# A nanobody against the protein component of ribonuclease P

The target, ribonuclease P protein from Eubacteriales: MKFTTSLKKNHEFKRVYTRGKSVASSHVVLYCLKNGYNANRLGITVGSKVGNAVIRNRVRRRLKEIYRISEDMFSKGWDLVLVSRVRAGEADFKEIRSDFLQVAAKLGLVKQPGLKKEC

The starting nanobody: QVQLVESGGGLVQPGGSLRLSCAASGSDFTFNLMGWYRQAPGEQRESVASMTEFDMTFYADSVKGRFTISRDNAKNTVALQMNSLKPEDTAVYYCHAVRTYDGRNYHYWGQGTQVTVSS

Structure prediction before any mutation:
Amino acid sequence: MKFTTSLKKNHEFKRVYTRGKSVASSHVVLYCLKNGYNANRLGITVGSKVGNAVIRNRVRRRLKEIYRISEDMFSKGWDLVLVSRVRAGEADFKEIRSDFLQVAAKLGLVKQPGLKKEC
Amino acid sequence: QVQLVESGGGLVQPGGSLRLSCAASGSDFTFNLMGWYRQAPGEQRESVASMTEFDMTFYADSVKGRFTISRDNAKNTVALQMNSLKPEDTAVYYCHAVRTYDGRNYHYWGQGTQVTVSS
Repeated sequence: MKFTTSLKKNHEFKRVYTRGKSVASSHVVLYCLKNGYNANRLGITVGSKVGNAVIRNRVRRRLKEIYRISEDMFSKGWDLVLVSRVRAGEADFKEIRSDFLQVAAKLGLVKQPGLKKEC
Repeated sequence: QVQLVESGGGLVQPGGSLRLSCAASGSDFTFNLMGWYRQAPGEQRESVASMTEFDMTFYADSVKGRFTISRDNAKNTVALQMNSLKPEDTAVYYCHAVRTYDGRNYHYWGQGTQVTVSS
């Protein structure tokens, strides 16, 4: 992680769920809340209904990796909570990553990649 | 119109139990967050317990281990099981719900139900 640390405190998660914006897809939900720092903070939640501990740990690792490889695309200054839906427990890595990028884009979290005003 | 209606309040002796329920009407959607706040006379309203649509829970430190929140997403109901009640738990308890839609947060509140813990 280059500019992202973990959300750790219970009330930090609650603040994001209470005040933040979200977009859902088939495999994930992404919440975001402006934090006022020049950095991001990421929380990952995998619910008990996703599967047993082995499955939940695998899904958690996959979600963390999907964010890690995409971190450079993100705007700074956001508290983020990435939630797995039940279908993520059986899903292909590419399917989860595709959903993640789509919801992040809908939330306006992805920087405009190298596009220049040419007019 | 979304309406939240609480039930289950009342008078109970210290050490007793009560179960609060809240039902939402006028909505065809699942709330991102549902929960309970309380307010004693002359005090600020405080969060007691909250639960996301994906089973993440939040409790005030003063109620951990004694209160249990649950919800039924299909029925848009949330409940609070309150055990080992103390006089300090005396307050009006308010149902709270949050919906995120089109990038905006909408907050809904019930009218409140009185809980009194007295010998």

The site combines a target helix bearing Asn10, Phe13, Lys14, Tyr17 and Thr18 with strands bearing Lys21, Ser22, Val29 and Val83. The binder's three recognition loops share this surface: CDR1 meets the helix, CDR2 spans helix and strands, and CDR3 lies along target residues 19 to 22. Numbering is sequential along each chain and follows no antibody scheme.

All structures and binding effects described here are predicted, and none is measured. Each step makes one swap in the best design so far.

## CDR1 and CDR2 beside the helix

Predicted binding by the p.Leu33Ser variant trails that of the starting design. Binder Leu33, in CDR1, rests against target Tyr17 and Thr18, whereas the serine variant cannot be placed reliably on the target. A small polar side chain probably fails to cover this patch of helix, and leucine stays.

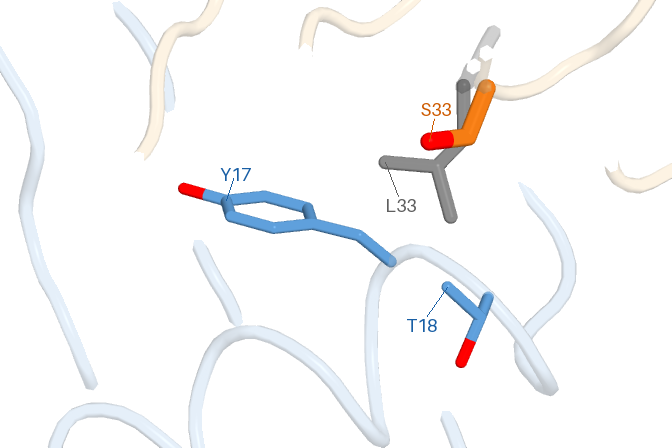
The p.Leu33Ser swap, with the old side chain in gray, the new one in orange, and target Tyr17 and Thr18 in blue. Here and below, any dashes link polar atoms that lie close in one sampled model; the text follows the consensus of the predictions, so the two can differ.

Set against the starting design, p.Glu53Gly is predicted to underperform it. Binder Glu53, in CDR2, only grazes target Tyr31, yet glycine leaves the binding geometry uncertain. So faint a contact hardly explains the loss, though added loop flexibility might. Glutamate is retained.

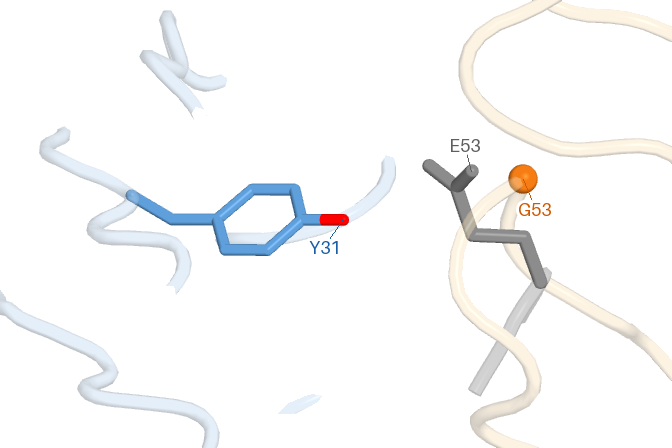
The p.Glu53Gly swap beside target Tyr31.

In the p.Phe58Ser variant, the modelled interaction with the target is greatly weakened. Binder Phe58, in CDR2, nestles among target Asn10, Phe13, Lys14 and Tyr17, and with serine no dependable arrangement emerges. The broad ring spans successive helical turns, presumably burying surface that serine cannot reach. Phenylalanine stays.

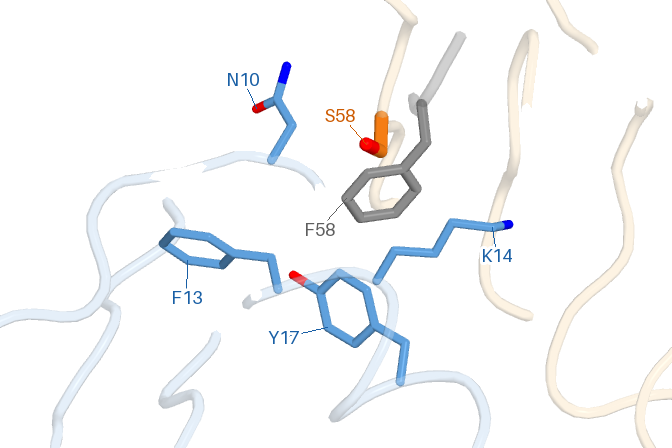
The p.Phe58Ser swap among target Asn10, Phe13, Lys14 and Tyr17.

For the p.Met56Glu variant, the predicted affinity improves greatly. Binder Met56, also in CDR2, lies against target Phe13 and Tyr17. Glutamate gives up the first contact, keeps the second, and forms hydrogen bonds to target Tyr17 and Thr45. Their hydroxyl groups appear to suit a carboxylate better than a thioether. This variant becomes the best design so far.

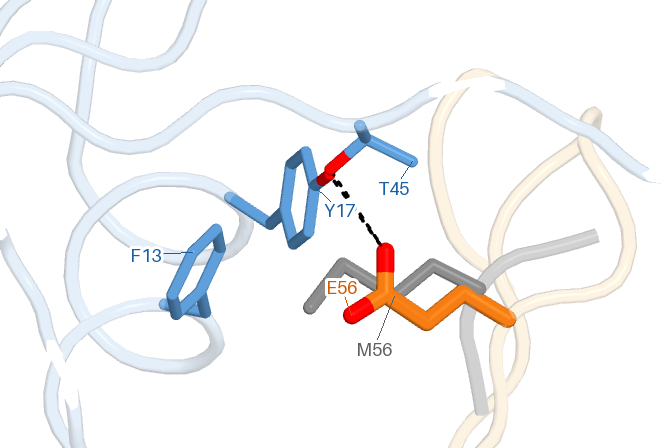
The p.Met56Glu swap with target Phe13, Tyr17 and Thr45.

## CDR3 and the surroundings of target Tyr17

The p.Val98Ile variant and the best design so far are about equivalent in predicted binding. Binder Val98, in CDR3, just brushes target Thr18, and the longer isoleucine settles against it. The fuller contact brings no evident benefit, so valine remains.

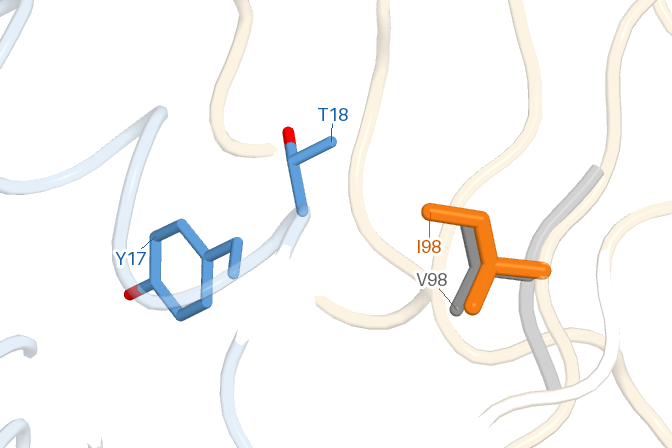
The p.Val98Ile swap near target Tyr17 and Thr18.

In terms of predicted binding, p.Thr52Met is a large setback relative to the best design so far. Binder Thr52, in CDR2, sits against target Tyr17, while the methionine variant has no well-defined placement. The longer chain may not fit the space beside that ring. Threonine is kept.

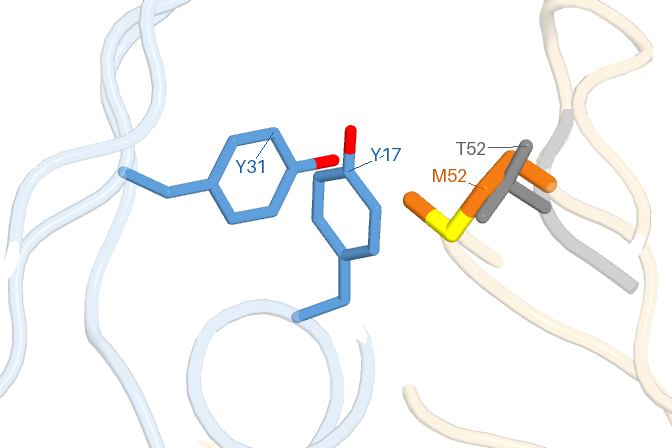
The p.Thr52Met swap with target Tyr17 and Tyr31.

Computed binding by the p.Gly103Leu variant surpasses that of the best design so far. Binder Gly103, in CDR3, makes only glancing contact with target Lys21, Ser22 and Leu107. Leucine supplies a side chain that presses against target Leu107, plausibly shielding both hydrophobic surfaces from water. The swap is carried forward alongside p.Met56Glu.

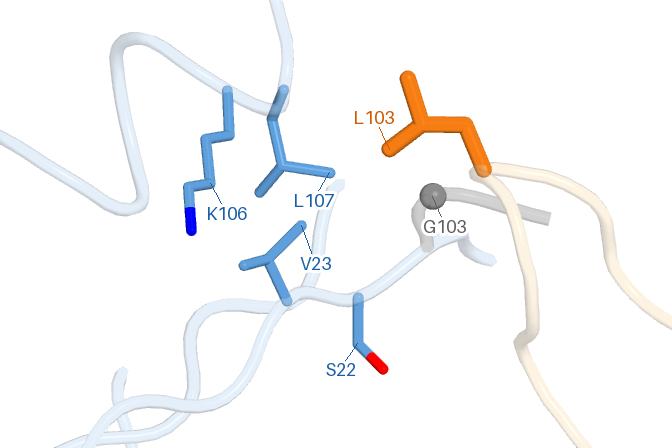
The p.Gly103Leu swap with target Ser22, Val23, Lys106 and Leu107.

Set against this new best design, p.Thr100Val is expected to bind less well. Binder Thr100, in CDR3, contacts target Lys21 and Ser22, but valine keeps only the lysine contact. Binder Asn32 also loses its hydrogen bond to target Ser22, and binder Phe54 its contact with target Tyr31. Because valine has nearly threonine's shape but no hydroxyl, polarity may matter here. The swap is dropped.

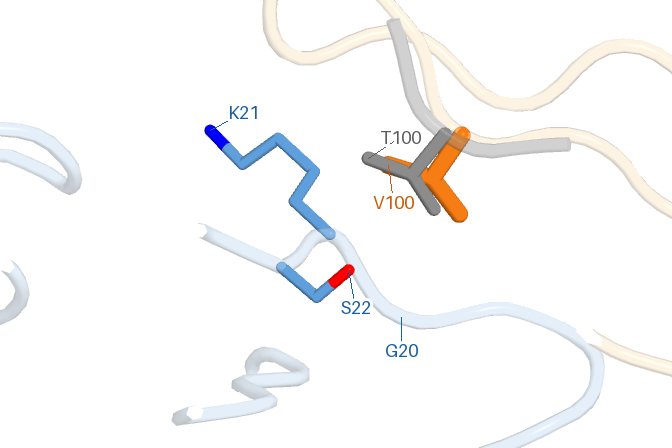
The p.Thr100Val swap beside target Gly20, Lys21 and Ser22.

In the p.Thr52Tyr variant, the predicted interaction is much weaker than in the best design so far. Where binder Thr52 meets target Tyr17, tyrosine yields no trustworthy model of the complex. Aromatic rings can pair favorably, but this result, like that for methionine, suggests too little room. Threonine again stays.

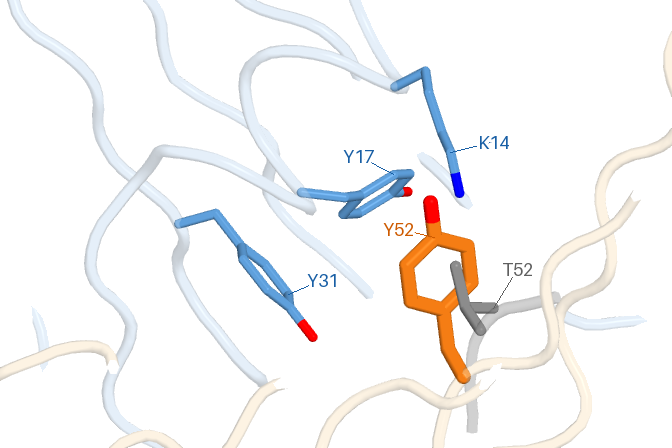
The p.Thr52Tyr swap with target Lys14, Tyr17 and Tyr31.

## The strands and target Lys49

For the p.Phe54Val variant, the computed affinity declines sharply. In the best design so far, binder Phe54 of CDR2 lies across target Tyr31 and Val83, and valine reaches only the latter. Elsewhere, binder Glu56 gains packing against target Thr45, and binder Asn105 gains a hydrogen bond to the backbone of target Arg19. These apparently cannot make up for the missing ring, and phenylalanine is kept.

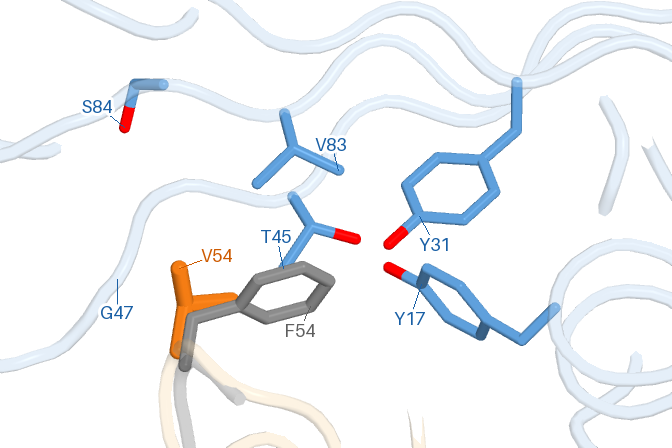
The p.Phe54Val swap with target Tyr17, Tyr31, Thr45, Gly47, Val83 and Ser84.

Compared with the best design so far, p.Thr100Leu is predicted to bind far more weakly. Leucine keeps threonine's contact with target Ser22 and trades target Lys21 for Tyr31, while binder Asn32 again loses its hydrogen bond to target Ser22. As with valine, a hydrocarbon side chain seems poorly suited to this polar spot. The swap is not adopted.

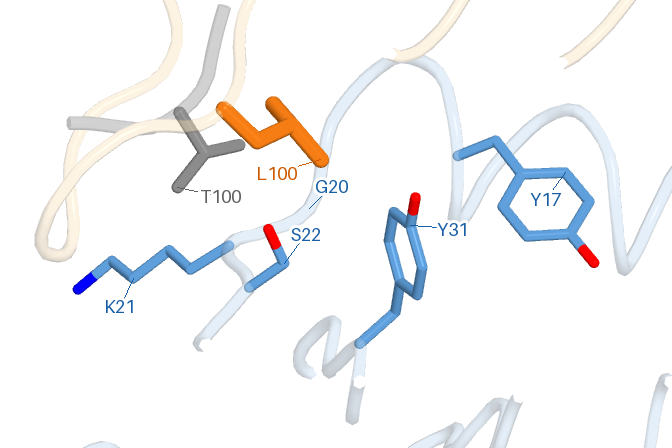
The p.Thr100Leu swap with target Tyr17, Gly20, Lys21, Ser22 and Tyr31.

In terms of modelled binding, p.Phe54Tyr is a large loss relative to the best design so far. The ring still meets target Val83 but exchanges target Tyr31 for Val29, and binder Glu56 and Asn105 gain the same contacts as with p.Phe54Val. The contacts alone do not explain so large a drop. The added hydroxyl may be costly to bury near the target's valines. Phenylalanine remains.

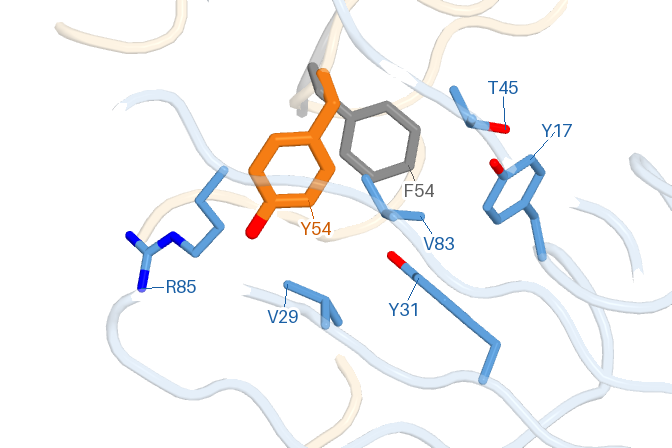
The p.Phe54Tyr swap with target Tyr17, Val29, Tyr31, Thr45, Val83 and Arg85.

Predicted binding by the p.Asp55Gly variant falls far behind that of the best design so far. Binder Asp55, in CDR2, forms a salt bridge with target Lys49, whereas glycine makes no lasting contact with the target. Losing the charge pair is the likely cause, although glycine may also loosen the loop. Aspartate stays.

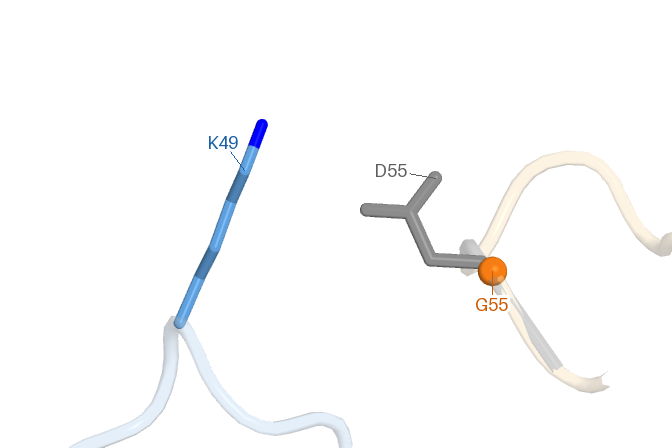
The p.Asp55Gly swap opposite target Lys49.

## Around target Tyr17, Ser22 and Thr45

Set against the best design so far, p.Thr52Val is predicted to underperform by a wide margin. Valine touches target Tyr17 as threonine does. Meanwhile, binder Leu33 shifts from target Thr18 to Tyr17, and binder Asn105 gains a hydrogen bond to the backbone of target Arg19. These changes offer no clear cause, but bulk alone cannot explain every loss at position 52. Threonine, which is kept, probably contributes through both its compactness and its hydroxyl.

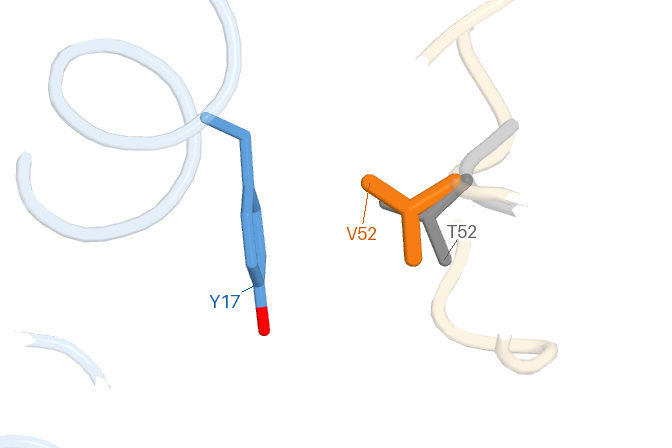
The p.Thr52Val swap against target Tyr17.

In the p.Glu56Met variant, the computed interaction is weakened. Restoring methionine recovers contact with target Phe13 but removes the hydrogen bonds to target Tyr17 and Thr45. Binder Phe54 also leaves target Tyr31, while binder Asn105 gains its bond to the target Arg19 backbone. The reversal supports the value of a polar partner for the two hydroxyls, and glutamate stays.

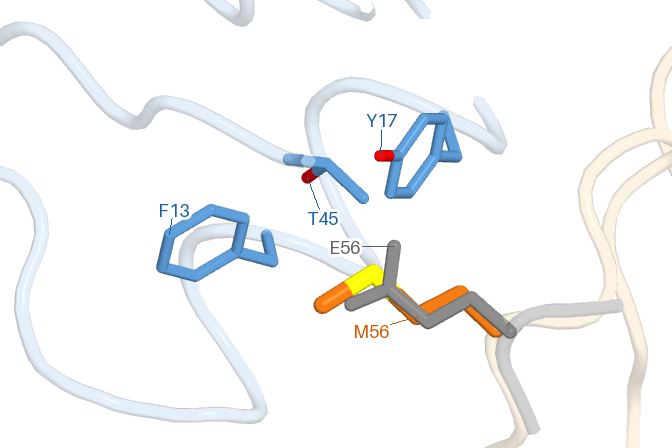
The p.Glu56Met swap with target Phe13, Tyr17 and Thr45.

For the p.Thr100His variant, the predicted affinity improves on that of the best design so far. Histidine preserves threonine's contacts with target Lys21 and Ser22 and adds target Tyr31. It also forms hydrogen bonds to the target backbone at Tyr17 and Ser22, and to that serine's side chain. Binder Asn105 gains its bond to the target Arg19 backbone.

The bond from binder Asn32 to target Ser22 disappears, as it does with valine and leucine, so its loss alone does not decide the outcome. The difference seems to be that the imidazole ring supplies hydrogen bonds of its own. Histidine is carried forward.

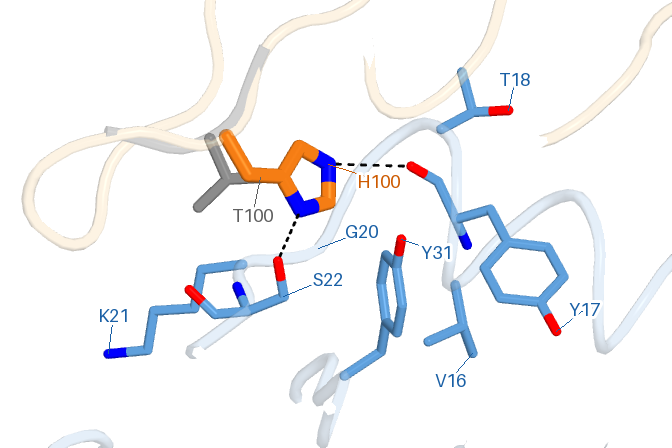
The p.Thr100His swap with target Val16, Tyr17, Thr18, Gly20, Lys21, Ser22 and Tyr31.

Compared with the best design so far, p.Glu56Asp is about equivalent in expected binding. Binder Glu56 forms hydrogen bonds to target Tyr17 and Thr45, which the shorter aspartate scarcely reaches. The contacts do not explain this tolerance. It suggests that the advantage over methionine may owe more to negative charge or polarity than to those particular bonds. Glutamate is retained.

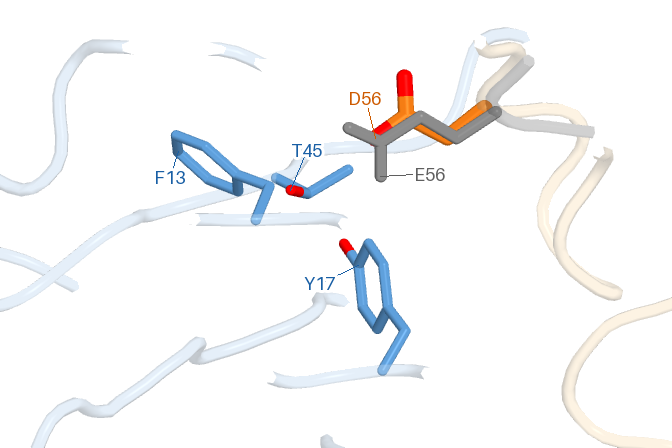
The p.Glu56Asp swap with target Phe13, Tyr17 and Thr45.

## The interface as a whole

The best design overall is p.Met56Glu+p.Thr100His+p.Gly103Leu. It is predicted to bind far better than the starting nanobody, and its interface is modelled with confidence.

Its sequence: QVQLVESGGGLVQPGGSLRLSCAASGSDFTFNLMGWYRQAPGEQRESVASMTEFDETFYADSVKGRFTISRDNAKNTVALQMNSLKPEDTAVYYCHAVRHYDLRNYHYWGQGTQVTVSS

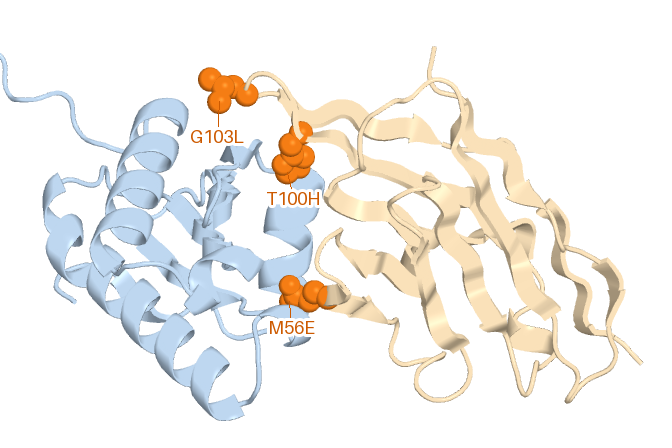
The whole final complex, with the target in pale blue, the binder in pale orange, and the side chains from p.Met56Glu+p.Thr100His+p.Gly103Leu as orange spheres.

The predictions favor a binder whose CDR2 carries much of the interface. Around target Tyr17, they favor phenylalanine at binder position 58, compact and polar threonine at 52, and an acidic residue at 56, supported by leucine at 33 in CDR1. Binder Phe54 suits the strand surface near target Val83, and binder Asp55 complements target Lys49. In CDR3, they favor histidine at 100 to combine packing with hydrogen bonds around target Ser22, and leucine at 103 to meet target Leu107.

The swaps to avoid, by the same predictions, are serine at binder positions 33 and 58, glycine at 53 and 55, bulky residues at 52, and valine or tyrosine at 54. Purely aliphatic side chains also fare poorly at 52 and 100, where a similar shape does not appear to substitute for a polar group.